Q: The target is an Immunity protein 52 domain-containing protein from Nocardiaceae, possibly a single domain of it: MIDLHAPTVIGYWHDRSQSVDRPRSAEDLAATTRAFLDTLAAIDPALVPELLLLGEHQSGHPADLSIEGLRRIYHRRKQDDPPSGSYVSGYSVHLVHPDHRQRQSVSFSVGATAGTNVVHVTLPRPEHAVGDASELLTARVGDAVLKAILDHWNATEAHWDLEKYSRPQRDLVLGKASSTSWTERREARKRWAKELQIGWETLIPPQVPLDRTLLPAVADIETVTAGTLVRLGDAPLDVDFEDILDLRRALGYPT

The starting minibinder has 63 residues: DNYKLFAPYVQYKNTIYLAYVYINDEGDEDDTDDIIIKLIPLSGDPKTPEKEKKIKDFLKKYF

Predicted complex (target, then binder):
């Protein structure tokens, strides 16, 4: 069985949407990455344990994560451009927890000039988060990590997510695969791809309309430089799906 | 082409993958594959073509 239930904090952007004319250098990406990792450590050192660099053969290895070490890593990890386009695909660097069972990671697919860039922070699974690790699943840490992504990477989309929040929303838009034609699914995917990904915390970009009168009572709203953050209560693991539906209505999305 | 990225974690048996799932939001009718999936194994046993195909087939139905 394929299992999709590790909590994640994700930020996305296109360089075109950030008005960037030139590719970011490995040097610039290394400096940004080091500063981001330092911010994560300041939030909670357990976010960045002695992370291993994921190698080509699916093994993690100790690596020099100083700015100079990261610069060399980025130079080696340039992704090939896809055959279909003139995209500059950027770089792919994945840092993993030394204990495979923890499923924590910090992943970077960044520096793309023609495609989507992403920073992906995976938190411990709720059933494995005991003692100090349970602090990583709190609203304080989740909000701080999302803000760190916004601050260091200028992400234009971001959310804190769990499969139990995202899957029912996707089913609302796409329907069940067995009950829809190929044409209907293709068109529904286009609509789904245009939606913001809604989780416990969601960044609403300033150009996206939001009807605040439709927000659920639990919603905590914060204006930041990148737009409006909407948090659905103070327990990221215990969001009532009706509150997600209220936010969907506030955005004009299907419910 | 504009692609919307979804980055779910997928566990298949003892292996954990980060899946970058790109869904085309502006493709035309000539595009035959509007989902592109890149799998990054993060832990567990080595990736095999059989495991990769099974995970990609699931994700294409799931998305």
């Amino acid at each position: 069985m394929i299992d999709l239930h590790a909590p994640t904090v994700i930020g996305y952007w296109h360089d075109r949407s950030q008005s960037v004319d030139r590719p970011r250098s490995a040097e610039d990406l290394a400096a940004t990455t080091r500063a981001f990792l330092d911010t994560l450590a300041a939030i909670d050192p357990a976010l960045v344990p002695e992370l291993l660099l994921l190698g080509e053969h699916q093994s993690g290895h100790p690596a020099d994560l100083s700015i100079e070490g990261l610069r060399r890593i980025y130079h080696r990890r340039k992704q090939d451009d896809p055959p279909s386009g003139s995209y500059v695909s950027g770089y792919s660097v994945h840092l993993v927890h030394p204990d495979h069972r923890q499923r924590q990671s910090v992943s970077f697919s960044v520096g793309a000039t023609a495609g989507t860039n992403v920073v992906h922070v995976t938190l411990p699974r709720p059933e494995h988060a005991v003692g100090d690790a349970s602090e990583l699943l709190t609203a304080r840490v989740g909000d701080a990590v999302l803000k760190a992504i916004l601050d260091h990477w200028n992400a234009t989309e971001a959310h804190w997510d769990l499969e139990k929040y995202s899957r029912p929303q996707r089913d609302l838009v796409l329907g069940k695969a067995s009950s829809t034609s190929w044409t209907e699914r293709r068109e529904a995917r286009k609509r789904w791809a245009k939606e913001l990904q809604i989780g416990w915390e969601t960044l609403i970009p300033p150009q996206v309309p939001l009807d605040r009168t439709l927000l659920p009572a639990v919603a905590d709203i914060e204006t930041v430089t990148a737009g409006t953050l909407v948090r659905l209560g103070d327990a990221p693991l215990d969001v009532d799906f009706e509150d997600i539906l209220d936010l969907r209505r506030a955005l004009g999305y299907p419910t | 082409d504009n692609y919307k990225l979804f980055a779910p974690y997928v566990q298949y048996k003892n292996t954990i993958y980060l899946a970058y799932v790109y869904i085309n939001d502006e493709g035309d009718e000539d595009d035959t594959d509007d989902i592109i999936i890149k799998l990054i194994p993060l832990s567990g046993d080595p990736k095999t073509p059989e495991k990769e195909k099974k995970i990609k087939d699931f994700l294409k139905k799931y998305f």

Where do they meet?

A: The binder's strands lie against a target sheet that includes Y12, H94, V96, V118 and H120. Alongside it, target helices present W192, A193 and several arginines, some reached by the binder's C-terminal helix. All structures and outcomes here are predicted rather than measured. Each step is compared with the parent, the best design so far, and residues are the binder's unless marked as the target's.

Q: Consider K4->E/L18->Q/L42->K. Does it raise, lower or preserve binding?

A: It lowers predicted binding sharply. In the parent, K4 on the first strand forms a salt bridge with target E157, while L18 and L42 rest on target H120 and V96. The variant has no reliable placement. Like charges facing each other and the loss of hydrophobic packing could both contribute.

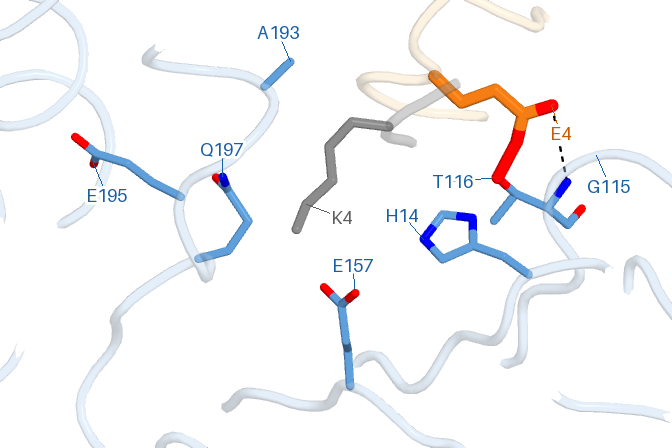
K4->E near target E157, A193 and E195, with the old side chain gray, the new one orange and target residues blue. These views use one predicted model apiece and draw its polar contacts as dashes; only those that persist from model to model count as bonds in the text.

Q: Sort K4->R/Y20->A into one of three bins: stronger, weaker or no change.

A: Weaker, by prediction, and its binding position is uncertain. Arginine keeps the charge that suits target E157 but changes the shape. Alanine removes the third-strand ring lying against target S109 and V118. Either replacement could be responsible.

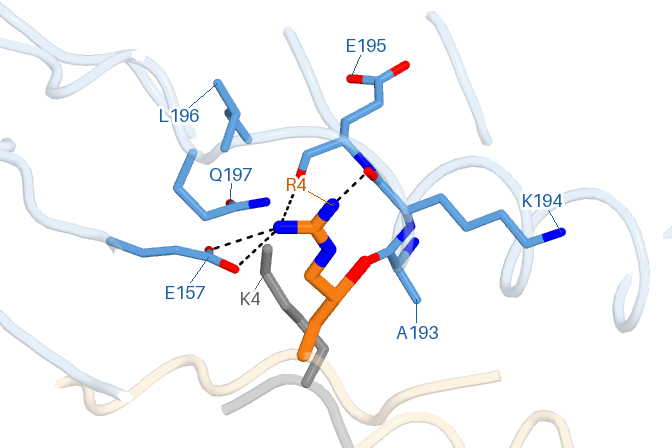
K4->R beside target E157, A193 and E195.

Q: Describe how V21->Q/I35->T binds compared with the parent.

A: It is predicted to bind far more weakly, with no dependable pose. I35, on the fourth strand, leans on target R189 in the parent, whereas V21, on the third, has no steady target contact. Making both more polar may unsettle the binder's own sheet as well as the interface.

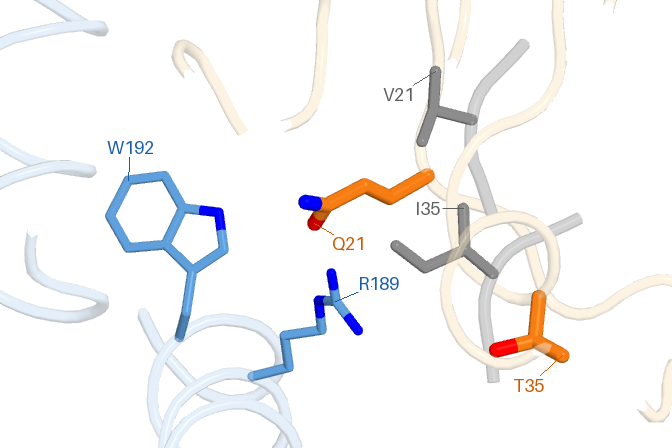
V21->Q/I35->T laid onto the parent's pose, near target R189 and W192.

Q: Would A7->V/Y9->S/D25->K make the binder better?

A: Probably, yes, by a large predicted margin, and this becomes the parent. In a loop, V7 packs against target H120, where alanine made a backbone hydrogen bond. On the second strand, S9 gives up tyrosine's packing on target A6, T8 and T122 and pairs backbone to backbone with target D3. Loop residue K25 settles against target A193, which aspartate only grazed. A smaller residue at 9 may let the backbones approach, but no replacement can be credited alone.

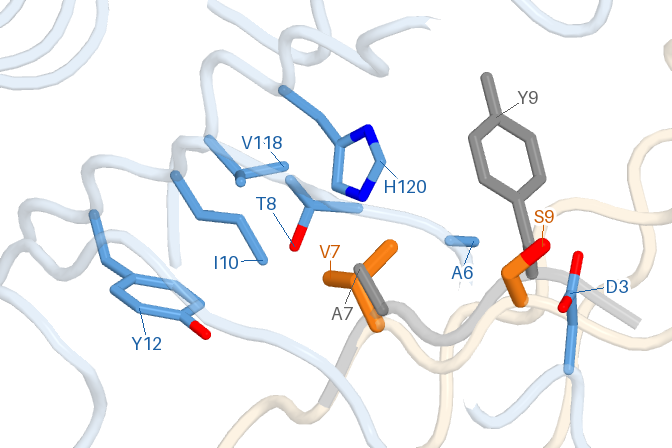
Y9->S and A7->V among target D3, A6, T8 and H120.

Q: Does F6->Q/I35->E leave binding intact?

A: No, it severely impairs modelled binding. F6, on the first strand, sits against target W192, A193 and Q197. Glutamine still reaches target W192 and Q197, but a polar amide is probably a poor partner for that tryptophan. E35 also loses isoleucine's light touch on target R189, despite carrying the opposite charge to arginine.

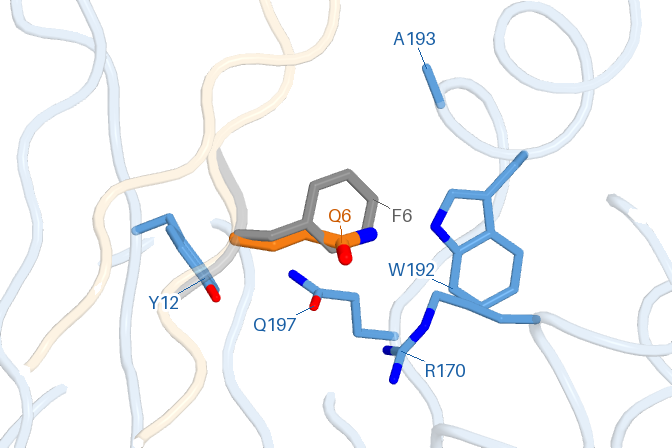
F6->Q beside target W192, A193 and Q197.

Q: Suppose F6->M/Y12->W goes in. What happens to binding?

A: Predicted binding stays about level, so the parent is kept. M6 holds on to target W192 and Q197, just as glutamine did, which suggests that hydrophobic character matters more here than mere reach. On the second strand, W12 only brushes target M1, where tyrosine packed against it.

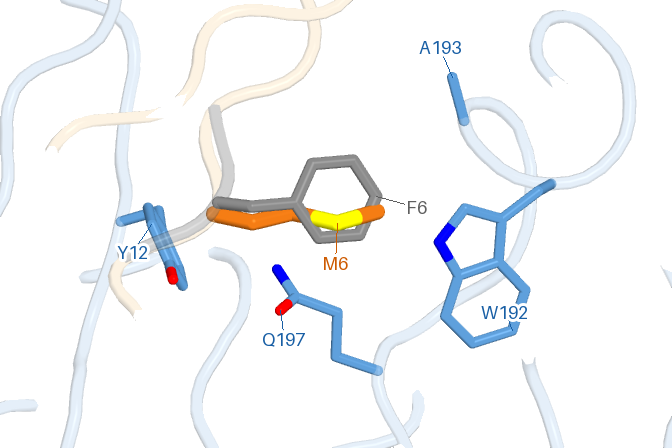
F6->M beside target W192, A193 and Q197.

Q: Consider L5->E/S9->Y/I35->T. Does binding rise, fall or hold?

A: It falls steeply in the prediction. L5, on the first strand, nestles against target Y12, T116 and V118. Glutamate loses target Y12 and a backbone hydrogen bond to target Q197, and puts a charge on a largely nonpolar patch. Y9 trades the backbone pairing with target D3 for contacts with target A6, R103 and T122. T35 gains a hydrogen bond to target R189, apparently too little to compensate.

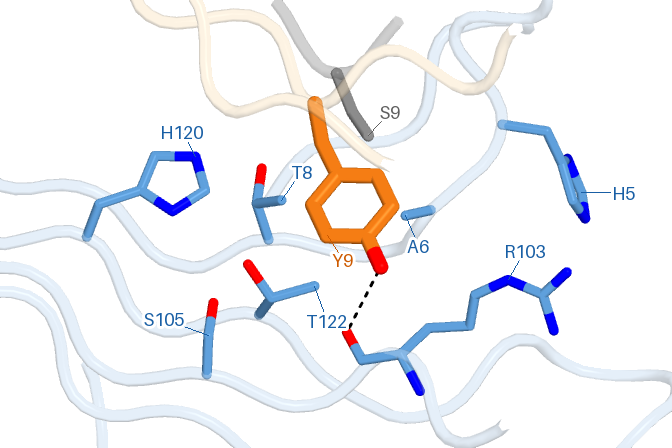
S9->Y near target A6, R103 and T122.

Q: Which bin takes I16->W/Y62->D/F63->E: stronger, weaker or no change?

A: Much weaker, as computed, with no convincing placement. In the parent, I16 meets target R103, the helix residue Y62 lies against target I2, R167 and R170, and the backbone of F63 bonds to target R189. Acids might seem suited to so many arginines, but they cannot supply a ring's broad packing surface. Tryptophan may also crowd position 16.

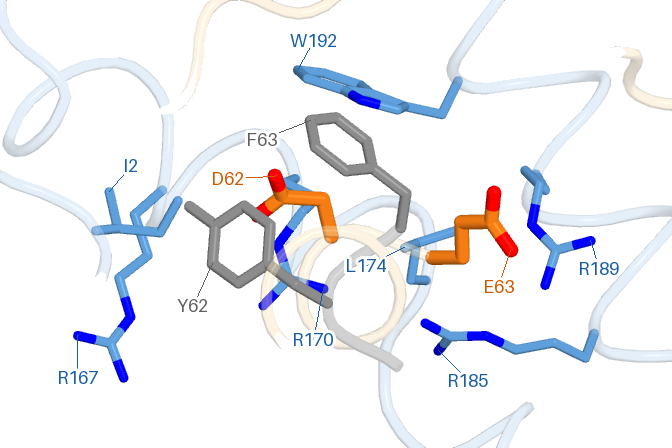
Y62->D and F63->E laid onto the parent's pose, near target R167, R170 and R189.

Q: How does L5->H/F63->K bind relative to the parent?

A: It is expected to bind far more weakly, and no clear pose emerges. Histidine is more polar and rigid than leucine, so it may fit poorly against target Y12 and V118. Lysine puts a positive charge where the parent's backbone meets target R189, which could add repulsion.

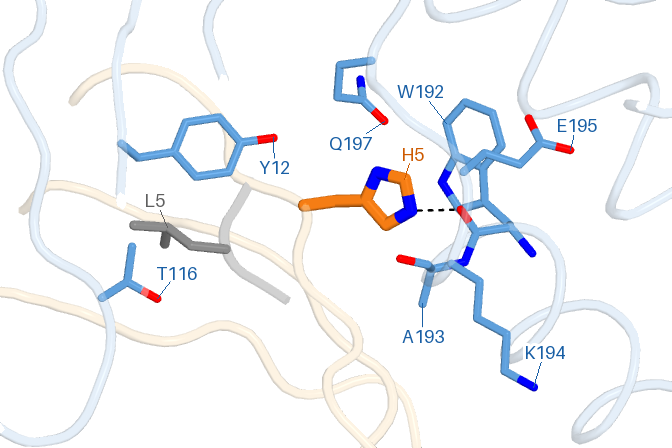
L5->H near target Y12, T116 and Q197.

Q: Would L5->Y/K61->A improve the binder?

A: Probably not; the prediction looks far worse. Y5 still touches target T116 and V118, even hydrogen bonding to the former's backbone, but loses target Y12 and Q197. A61 retains lysine's backbone bond to target R185. Suspicion therefore falls on tyrosine's bulk, though this step does not isolate it.

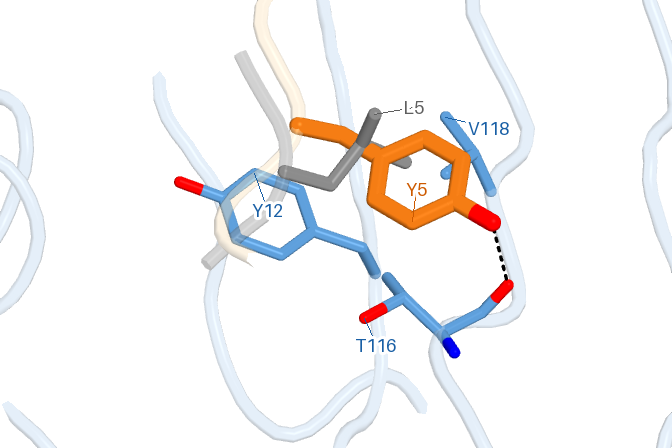
L5->Y beside target Y12, T116 and V118.

Q: Does binding survive F6->L/F63->D intact?

A: No, predicted binding is badly impaired, and the pose is unresolved. Leucine is hydrophobic, but its branched shape may cover target W192 less well than phenylalanine or flexible methionine. Aspartate removes the terminal ring. Since F63 contacts target R189 through its backbone, the contacts do not explain any cost there.

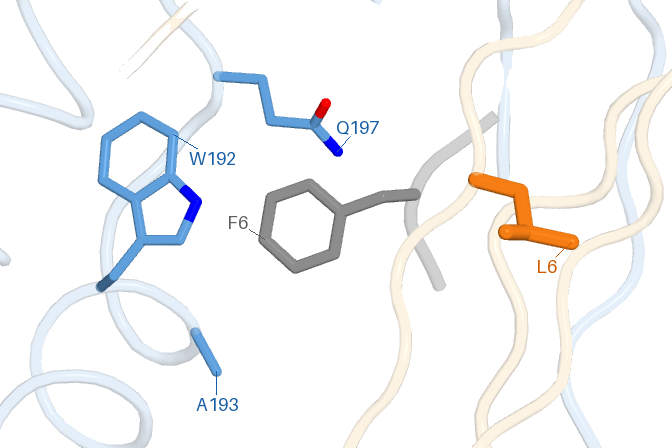
F6->L laid onto the parent's pose, beside target W192, A193 and Q197.

Q: What happens on introducing S9->F/K25->D/F58->A?

A: Computed binding decreases greatly. F9 lies on target A6, R103 and T122 and, like tyrosine, lacks the backbone pairing with target D3. D25 leaves target A193 and only skims target K190 and K194. In the helix, A58 keeps target I2 but loses the contact phenylalanine made with target M1. All three may contribute.

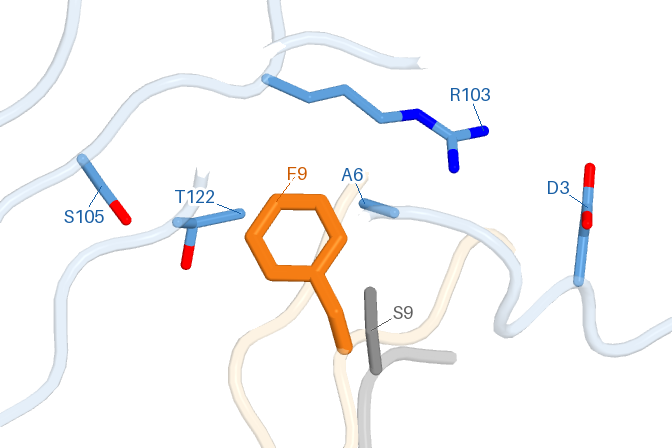
S9->F near target D3, A6, R103 and T122.

Q: Consider Y22->L/D31->L. Does it raise, lower or preserve binding?

A: It roughly preserves predicted binding, and the parent stands. On the third strand, position 22 shifts from target P82 and P83 to target Y87 and V88, perhaps an even exchange of packing. D31 scarcely reaches target R186 and L31 has no steady partner, so little seems at stake there.

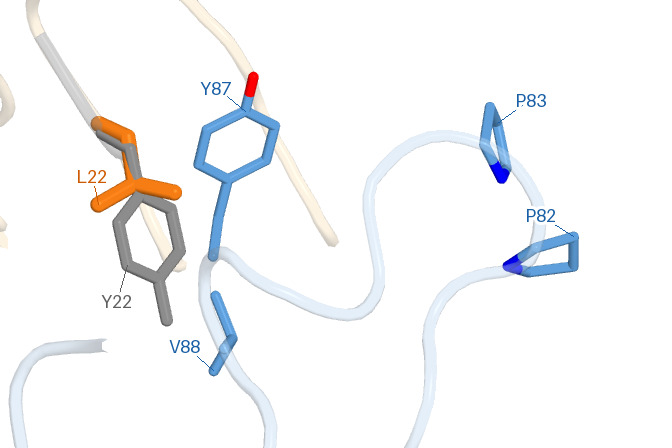
Y22->L among target P82, P83, Y87 and V88.

Q: Sort V10->Y/K38->N: stronger, weaker or no change?

A: Weaker, in the model. On the second strand, Y10 contacts target I2 and L4, whereas valine contacted target M1. On the fourth, the shorter N38 loses lysine's hydrogen bond to target Q79 and only grazes target P82. The cost could lie in that bond or in rearranging the target's N-terminus.

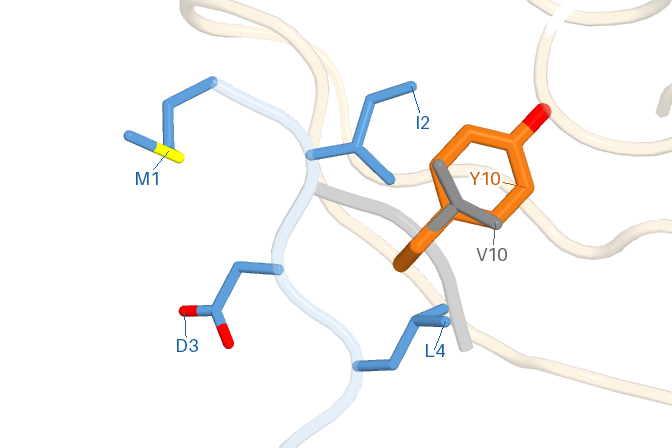
V10->Y beside target M1, I2, D3 and L4.

Q: Describe how D1->Q/I40->T compares with the parent.

A: It is predicted to bind much as the parent does, and is not carried forward. D1 rests on target H14, while Q1 just brushes that residue and its surroundings. T40 keeps isoleucine's contact with target H94, plausibly because both side chains are beta-branched and suit a strand.

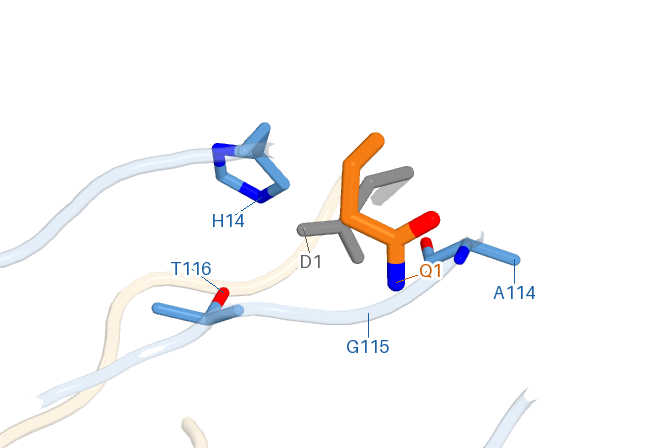
D1->Q near target H14 and A114.

Q: Would D34->E/K47->S make the binder better?

A: Probably, yes; it is predicted to be far better and becomes the parent. Loop residue D34 forms a salt bridge with target R186, and the longer E34 bridges to both target R186 and R189. S47 gives up lysine's packing on target Q58 but keeps the backbone bond to it. Elsewhere, S9 gains hydrogen bonds to target R103 as Q11 loses its own. Glutamate's reach is a plausible explanation, although the replacements are not separated.

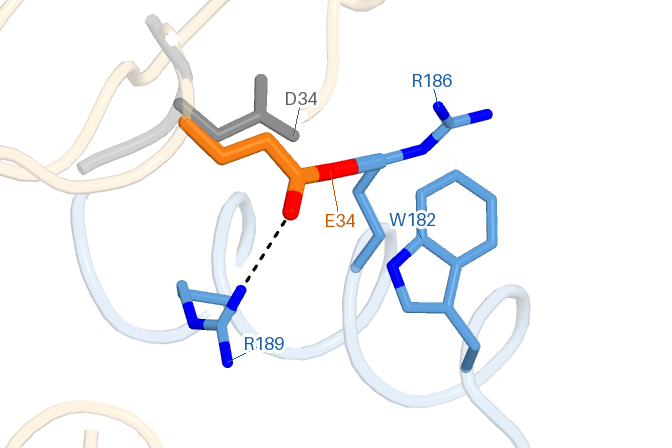
D34->E beside target W182, R186 and R189.

Q: Which design ranks highest overall?

A: The one carrying A7->V/Y9->S/D25->K and D34->E/K47->S, with a confidently modelled interface and predicted binding far above the start: DNYKLFVPSVQYKNTIYLAYVYINKEGDEDDTDEIIIKLIPLSGDPSTPEKEKKIKDFLKKYF

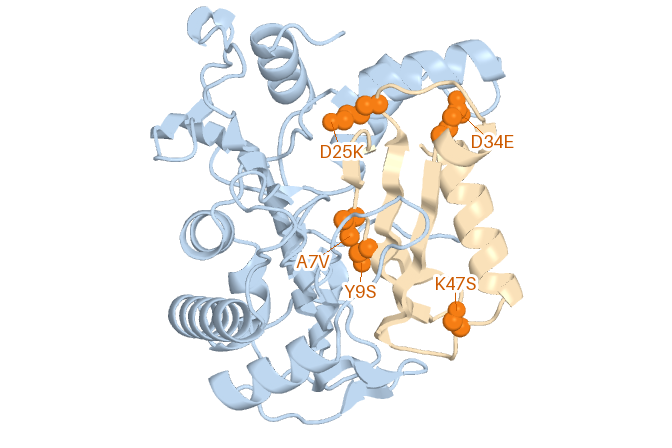
The whole final complex, target pale blue and binder pale orange, with side chains that differ from the start as orange spheres.

Q: What does this target want from a binder?

A: Replacements come in groups, so each preference is an inference. On the first strand, the predictions favor lysine at 4 facing target E157, leucine at 5 against target Y12 and V118, and phenylalanine at 6 on target W192, with methionine tolerated. They favor valine at 7 by target H120 and a small serine at 9.

L18, Y20 and L42 supply packing across the target's sheet, while aromatic F58 and Y62 cover its N-terminus and nearby arginines. Toward the target's helices, the predictions favor lysine at 25 and glutamate at 34, within reach of target R186 and R189. Positions 1, 22, 31 and 40 appear more forgiving.

They disfavor variants with polar or bulky replacements at 5, glutamine or leucine at 6, rings at 9, polar residues at 35, or charged side chains in place of the rings at 62 and 63.